The target is ArsD, the arsenical resistance operon transcriptional repressor from Pleomorphomonas.

Target sequence: MKIELYDRPTCCSRTVDPALFRVAEDLRLIAKCGVEVSRYSLARTPQAFTANAEVLKEMGTTMERLPITVVDGRIVAIGRYLSREELAQAIDIKLEC

Starting binder sequence: SDQEQIRFLRRLARTILRRIREVAAGNFSPREFLRRMNRLIREAQRAIRRIERLLADPRLSERDRRQLMALEKIFLERIIIILLNILKMIEANQ

Predicted complex (target, then binder):
């Protein structure tokens, strides 16, 4: 089980999304449950975007469609961060590990 | 100063864009083309990291913050994303 988050760069955030304060904690809790978690950004890990052709296609030529969340190679969210409940449901796991 | 850094970063963006066109117009082997394009990605990444370090300073003026955010968008959308799409096209031809 692997979750991959293709982050939106801070330069292009239009508002402070409350989910941003919780995303790092949510992913940490998911990793404690034995799920492999990766976060990618165009600034730090641009090559990760070419490794996933569907992510590159969805992003196109703009960052407006970021963030993109992928679970086991399948895109599950485009343009927003998932809530803790949505993440738990997408990976079909309890977060009380 | 922050304005000197911004001017340098603007020149660097223009230089990288020029180099992308020169590599695209050149007659490089596929291996050398990929090497040169990857080098340009790394240069853009270094510029973005410098911009992000400057943006992390809470004392940064609002004017300089807006200018640096606009520059980071240029490096990401006009350089990084374009180079990734070029590399994807080359991968598809292998």
């Amino acid at each position: 089980m692997k979750i991959e988050l293709y982050d939106r760069p801070t330069c292009c955030s239009r508002t402070v999304d409350p989910a941003l304060f919780r995303v790092a904690e949510d992913l940490r809790l998911i990793a404690k449950c034995g799920v492999e978690v990766s976060r990618y950004s165009l600034a730090r890990t641009p090559q990760a975007f070419t490794a996933n052709a569907e992510v590159l296609k969805e992003m196109g030529t703009t960052m407006e469609r970021l963030p993109i969340t992928v679970v086991d190679g399948r895109i599950v969210a485009i343009g927003r961060y998932l809530s803790r409940e949505e993440l738990a449901q997408a990976i079909d796991i309890k977060l009380e590990c | 100063s922050d304005q000197e850094q911004i001017r340098f970063l603007r020149r660097l963006a223009r230089t990288i864009l020029r180099r992308i066109r020169e590599v695209a117009a050149g007659n490089f082997s596929p291996r050398e083309f990929l090497r040169r394009m990857n080098r340009l990605i790394r240069e853009a990444q270094r510029a973005i990291r410098r911009i992000e370090r400057l943006l992390a300073d809470p004392r940064l003026s609002e004017r300089d913050r807006r200018q640096l955010m606009a520059l980071e968008k240029i490096f990401l959308e006009r350089i990084i994303i374009i180079l990734l799409n070029i590399l994807k096209m080359i991968e598809a031809n292998q």

All structures and binding outcomes here are computed predictions, and none has been tested by experiment.

Round 1 makes M69E/L76D/E91R in helix 3 of the starting binder, our first template. M69 touches target C11, L76 rests against target P9, L42 and M63, and E91 grazes target T50. Predicted binding comes out far weaker than for the template. The variant has no reliable placement on the target, so its contacts cannot tell us which substitution is responsible.

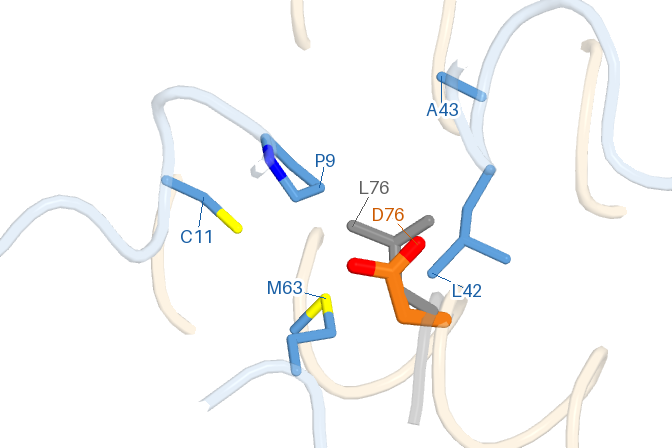
Binder L76D, with the variant overlaid on the template's pose, near target P9, L42 and M63 (in close-ups, old side chains are gray, new ones orange and target residues blue). The close-ups each come from a single predicted structure, whose polar contacts are dashed; the text follows the consensus of the predictions, so the two can differ.

Round 2 takes L76D alone, replacing the leucine that meets target P9, L42 and M63. The target is predicted to be engaged far worse, again without a dependable pose. This substitution is therefore enough to spoil the modelled interface, probably because burying a charge among nonpolar side chains strips away its water and offers nothing in return.

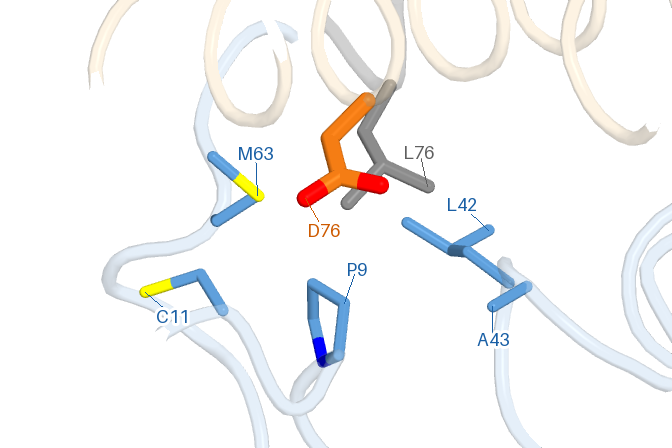
Binder L76D with target P9, C11, L42, A43 and M63.

Round 3 tries Q45H/K88E/E91I. Q45, in binder helix 2, hydrogen-bonds to the backbone of target A43 and R44 and touches P46. K88 lies against target A53 and L56, and E91 skims T50. The modelled complex is weaker. H45 keeps the A43 bond but not the R44 bond, E88 keeps the same neighbours, and I91 makes no lasting contact. Binder E77 also loses its hold on target T62, so lost hydrogen bonds may explain the decline.

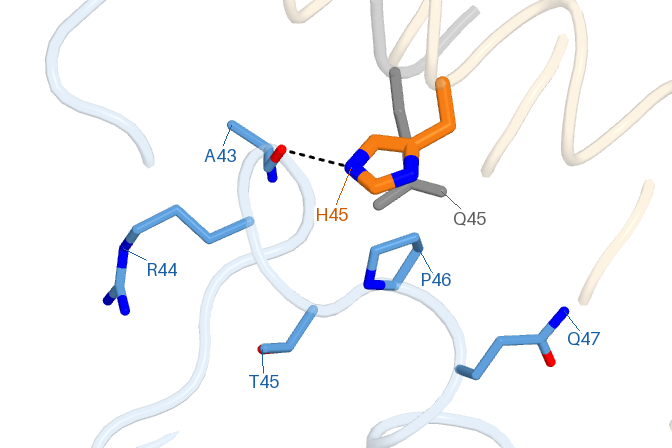
Binder Q45H beside target A43, R44 and P46.

Round 4 brings I41M/L76V/E77K. Binder I41 brushes target P46 and Q47, and L76 occupies its nonpolar patch. E77 touches target T62 and M63, hydrogen-bonding to T62 and the M63 backbone. Predicted affinity goes down. M41 settles against P46, but V76 moves to target C11, C12 and A43, and K77 makes neither hydrogen bond. Lysine cannot accept hydrogen bonds as glutamate does, and valine has less reach than leucine; either could contribute.

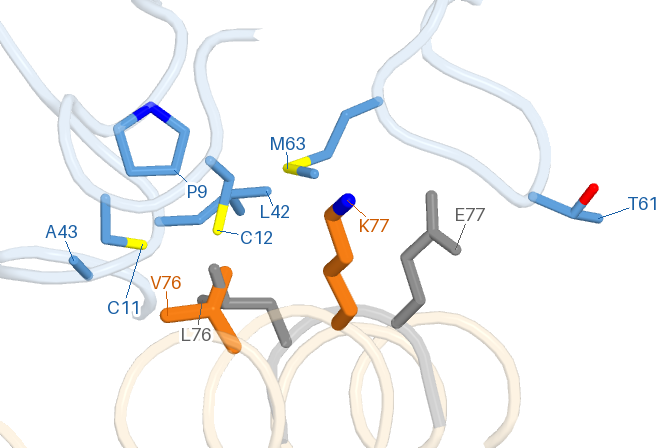
Binder L76V/E77K among target P9, C11, C12, L42, A43 and M63.

Round 5 tests Q45F/I48V/I81T. Binder Q45 bonds to the target backbone, I48 touches target A43, and I81 nestles against target L42, M59, T61 and T62. Binding is computed to be weaker than for the template. The pose shifts, F45 touches the target without hydrogen bonding, and V48 and T81 make only glancing contact. Losing both polar bonds and nonpolar bulk probably loosens the fit.

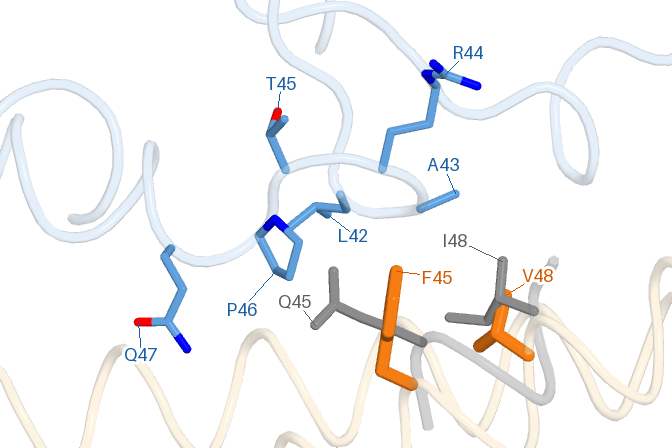
Binder Q45F/I48V near target A43, R44 and P46.

Round 6 makes M69Q, changing a binder methionine that leans on target C11. The target is predicted to be engaged about as well as by the template, which stays unchanged. Q69 only brushes C11, suggesting that the methionine's contact is worth little.

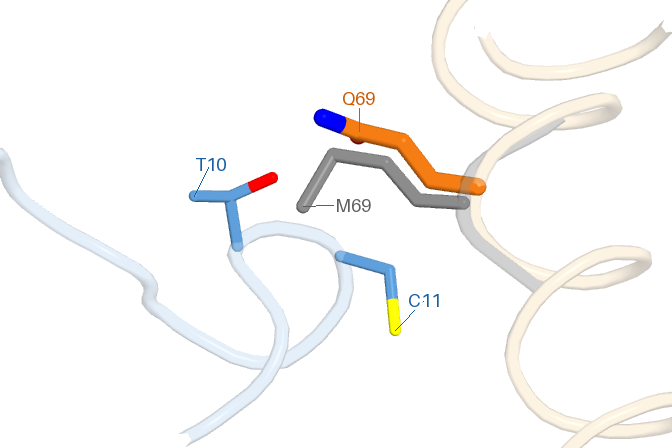
Binder M69Q next to target T10 and C11.

Round 7 introduces E72Q/L76T/E91P. Binder E72 touches target C11, L76 meets P9, L42 and M63, and E91 is at the fringe by T50. The predicted complex is weaker. Q72 retains C11, but T76 loses P9, the pose shifts, and binder E77 lets go of target T62. A small polar threonine may fill the leucine's place poorly, though proline could also disturb the helix.

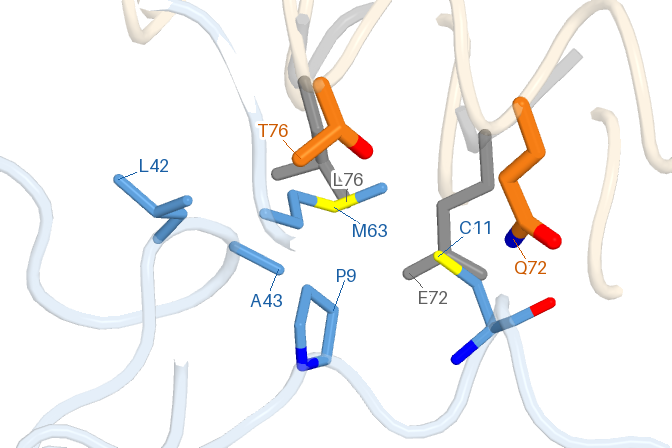
Binder L76T/E72Q with target P9, C11, L42 and M63.

Round 8 tries L12E in binder helix 1, where the leucine has no stable contact with the target. Predicted affinity goes up, and this variant becomes the template. E12 makes no lasting contact either, so the contacts do not explain the gain. An indirect effect on the binder's own fold is possible.

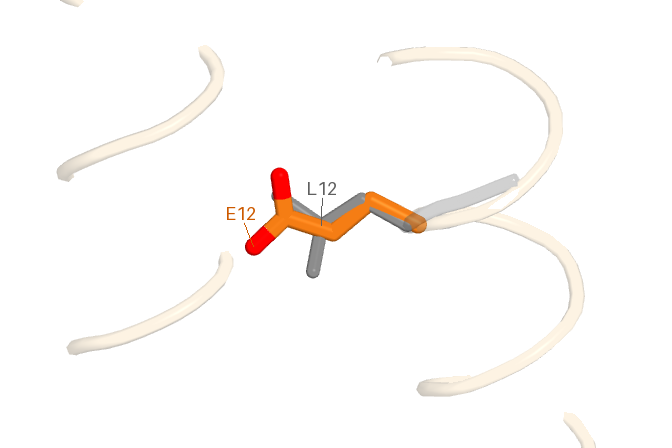
Binder L12E, with no target residue near enough to draw.

Round 9 combines K73Y/L76Y/I80P. In the new template, K73 touches target M63, L76 meets P9, L42 and M63, and I80 grazes L42 and P46. Predicted binding comes out far weaker, with no trustworthy pose. Tyrosine may be too large for position 76, and a mid-helix proline lacks the backbone NH that a helix needs, but these effects cannot be separated here.

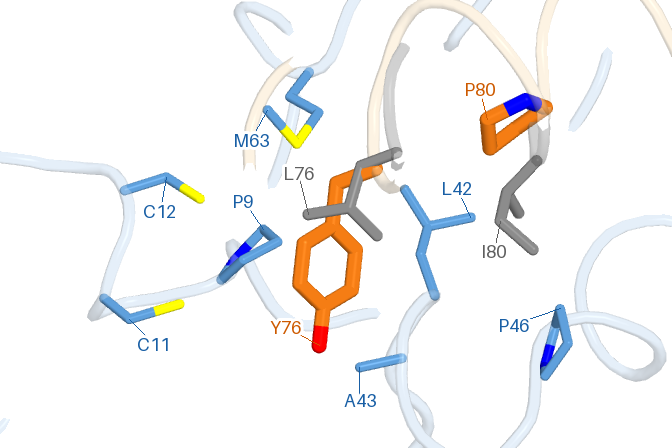
Binder L76Y/I80P, overlaid on the template's pose, near target P9, L42, P46 and M63.

Round 10 makes N38M/Q45M/L76I. In this template, binder N38 hydrogen-bonds to target Q47 and Q45 to the A43 backbone, while L76 holds its usual patch. The target is engaged worse in the model. Neither methionine keeps the hydrogen bond, whereas I76 keeps leucine's neighbours and adds A43. The lost bonds are a plausible cause, and a new salt bridge from binder E52 to target R44 appears not to compensate.

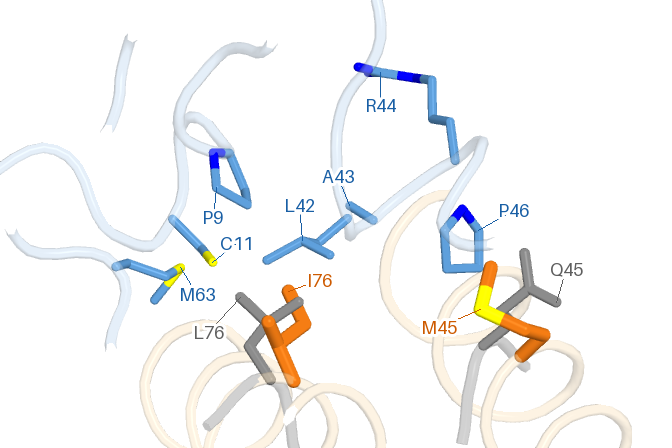
Binder L76I/Q45M with target P9, L42, A43, R44, P46 and M63.

Round 11 tests L60I/D64T/I81L. Binder L60, in a loop, and D64, in helix 3, have no regular target partners, while I81 contacts target L42, M59, T61 and T62. The predicted complex is much tighter, and all three substitutions enter the template. I60 and T64 remain off the interface. L81 gives up L42 but keeps the rest, and binder L84 gains target L56. Leucine's different branching may seat the helix better, though the credit belongs to the set.

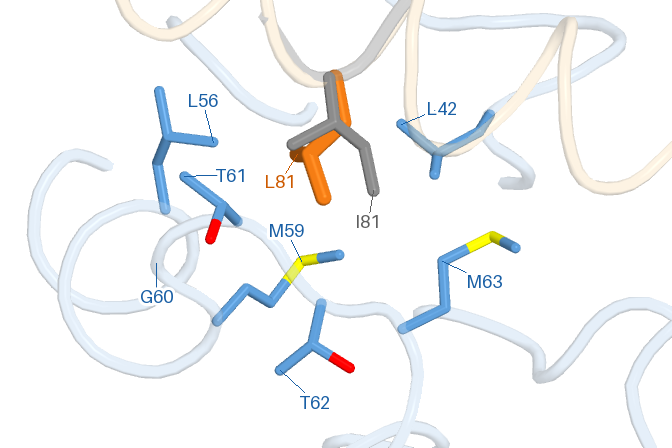
Binder I81L among target L42, L56, M59, T61 and T62.

Round 12 makes E77D, shortening the binder glutamate that hydrogen-bonds to target T62 and the M63 backbone. Predicted affinity falls sharply. D77 still touches M63 but forms neither bond, and binder Q45 loses its bond to target A43. The charge is unchanged, so the likely lesson is reach: one methylene fewer leaves the carboxylate short of its partners.

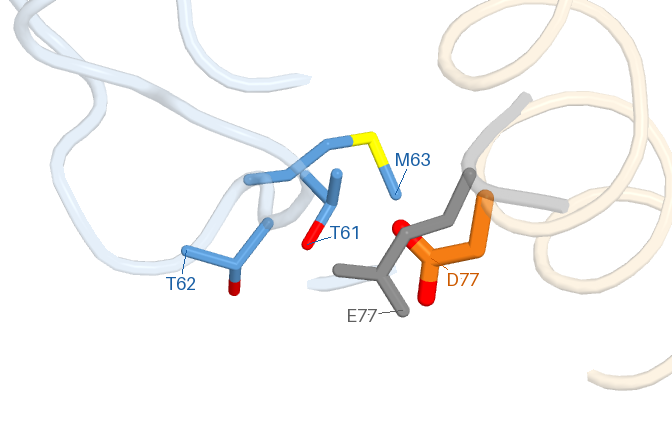
Binder E77D beside target T61, T62 and M63.

Round 13 tries L81P at the binder leucine lying against target M59, T61 and T62. Binding is computed to be far weaker than for the template, and no convincing pose emerges. Proline probably both removes the leucine's contact surface and distorts the helix that carries most of the interface.

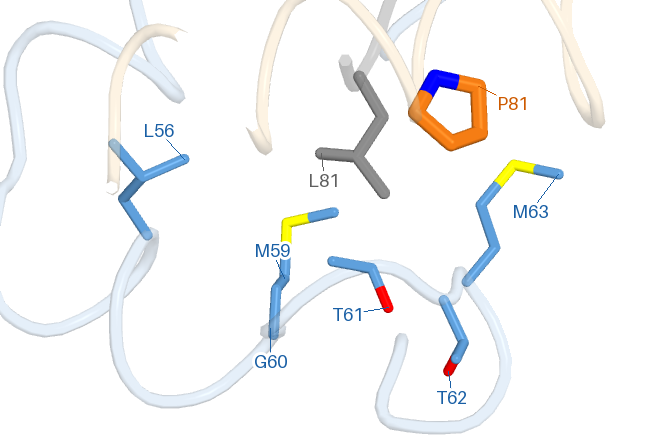
Binder L81P near target M59, T61 and T62.

Round 14 brings M69H/L76P/E77M. Binder M69 touches target C11, L76 now meets P9, L42, A43 and M63, and E77 bonds to T62 and M63. Predicted engagement is far worse. The binder adopts a different pose, with H69 against target R14, P76 keeping only P9 and M63, and M77 just brushing M63. A disturbed helix and the missing carboxylate could each account for this.

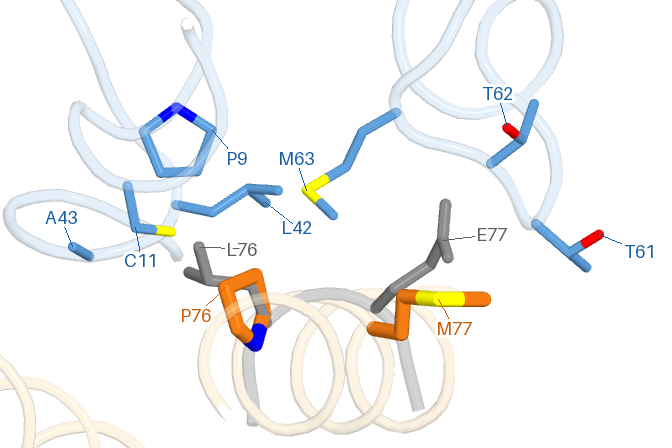
Binder L76P/E77M with target P9, L42, A43, T62 and M63.

Round 15 introduces E62K/E72N/L76A. Binder E62 is away from the interface, E72 touches target C11, and L76 sits against P9, L42, A43 and M63. The modelled complex is much weaker. K62 stays clear of the target, N72 and A76 make only faint contacts, and the pose shifts, separating binder E77 from target M63. Alanine is probably too small to fill the leucine's space.

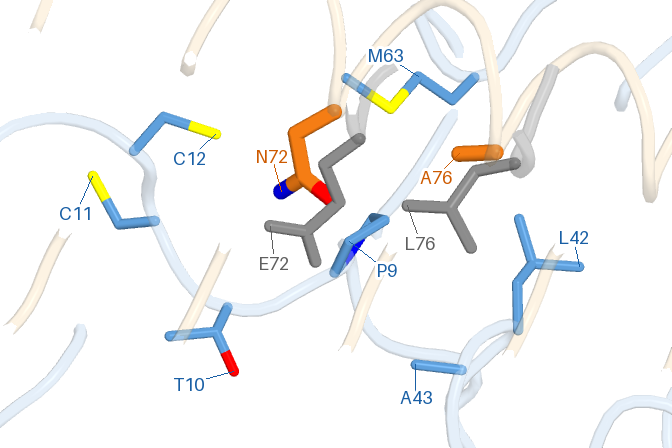
Binder L76A/E72N near target P9, T10, C11, C12, L42 and M63.

Round 16 tests F33K/E43Q/M69Y. F33 and E43, in binder helix 2, make no sustained target contact, and M69 touches target C11. Predicted affinity rises, and the variant becomes the template. K33 and Q43 stay off the interface, while Y69 rests on C11. The ring may offer a broader surface, but the partners are unchanged and the two helix 2 substitutions could matter as much.

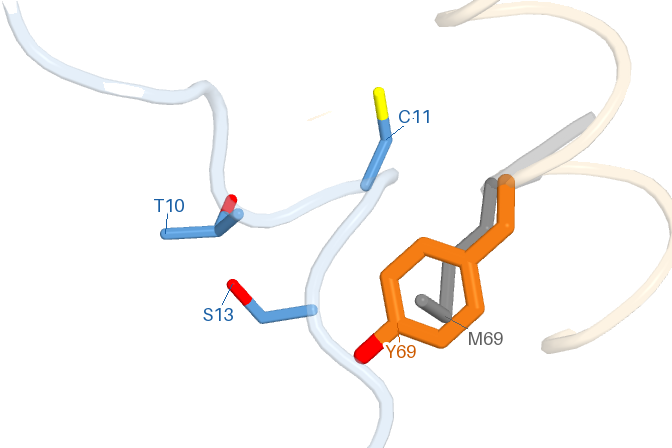
Binder M69Y beside target T10, C11 and S13.

Round 17 makes I82V, trimming a binder isoleucine that touches target T61. Predicted binding comes out about equal, and the template keeps I82. Valine no longer holds that contact, which suggests it is dispensable.

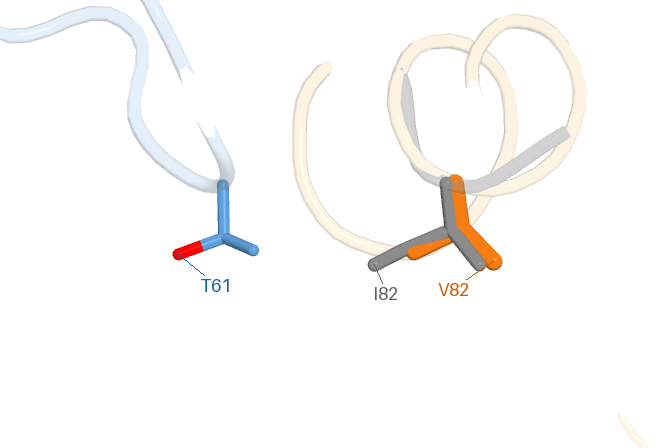
Binder I82V next to target T61.

Round 18 tries Q45L/Y69T/E72L. Binder Q45 bonds to the target A43 backbone and touches P46, while Y69 and E72 both contact target C11. The target is predicted to be engaged worse than by the template. L45 keeps its neighbours without the hydrogen bond, T69 only skims C11, L72 retains it, and binder I41 loses target P46. Since a faint C11 contact is tolerated in round 6, the change at 45 is a reasonable suspect, though it is not isolated.

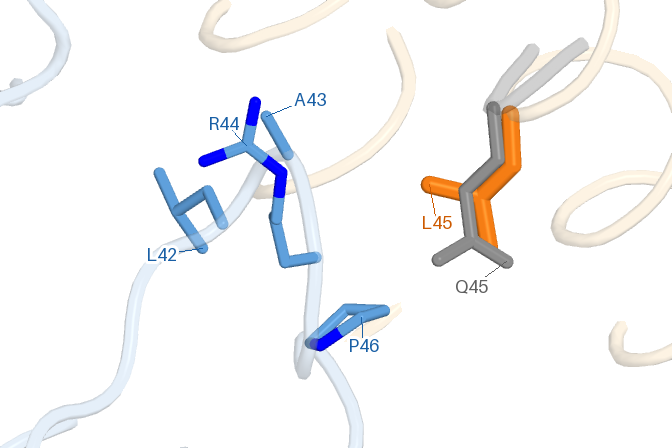
Binder Q45L with target L42, A43, R44 and P46.

The best design is the round 16 template, carrying L12E/F33K/E43Q/L60I/D64T/M69Y/I81L. Its interface is modelled with confidence, and it is predicted to bind far better than the starting binder.

Final binder sequence: SDQEQIRFLRREARTILRRIREVAAGNFSPREKLRRMNRLIRQAQRAIRRIERLLADPRISERTRRQLYALEKIFLERIILILLNILKMIEANQ

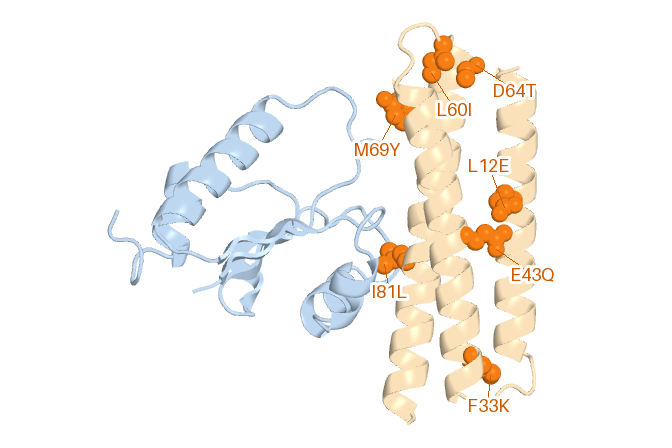
The final complex, with the target pale blue, the binder pale orange and side chains that differ from the start as orange spheres.

For this target, the predictions favor an intact helix 3 built around binder positions 76, 77 and 81. Position 76 suits a leucine against target P9, L42, A43 and M63. Every variant replacing it fares worse, although only aspartate is tested alone. Position 77 calls for glutamate, long enough to hydrogen-bond to target T62 and the M63 backbone. Position 81 suits a sizeable aliphatic side chain against target M59, T61 and T62, with leucine in the best design.

Around this core, binder L84 covers target P46, T50 and L56, binder N85 bonds to the target G60 backbone, and binder K88 touches L56. On helix 2, the predictions favor keeping the polar N38 and Q45 for their bonds to target Q47 and the A43 backbone, though that evidence comes from combined substitutions. Binder positions 69 and 82 look more forgiving, and residues off the interface can matter too. The changes to avoid are a charge or a much smaller side chain at 76, a shortened acid or lost carboxylate at 77, and proline within the binding stretch of helix 3.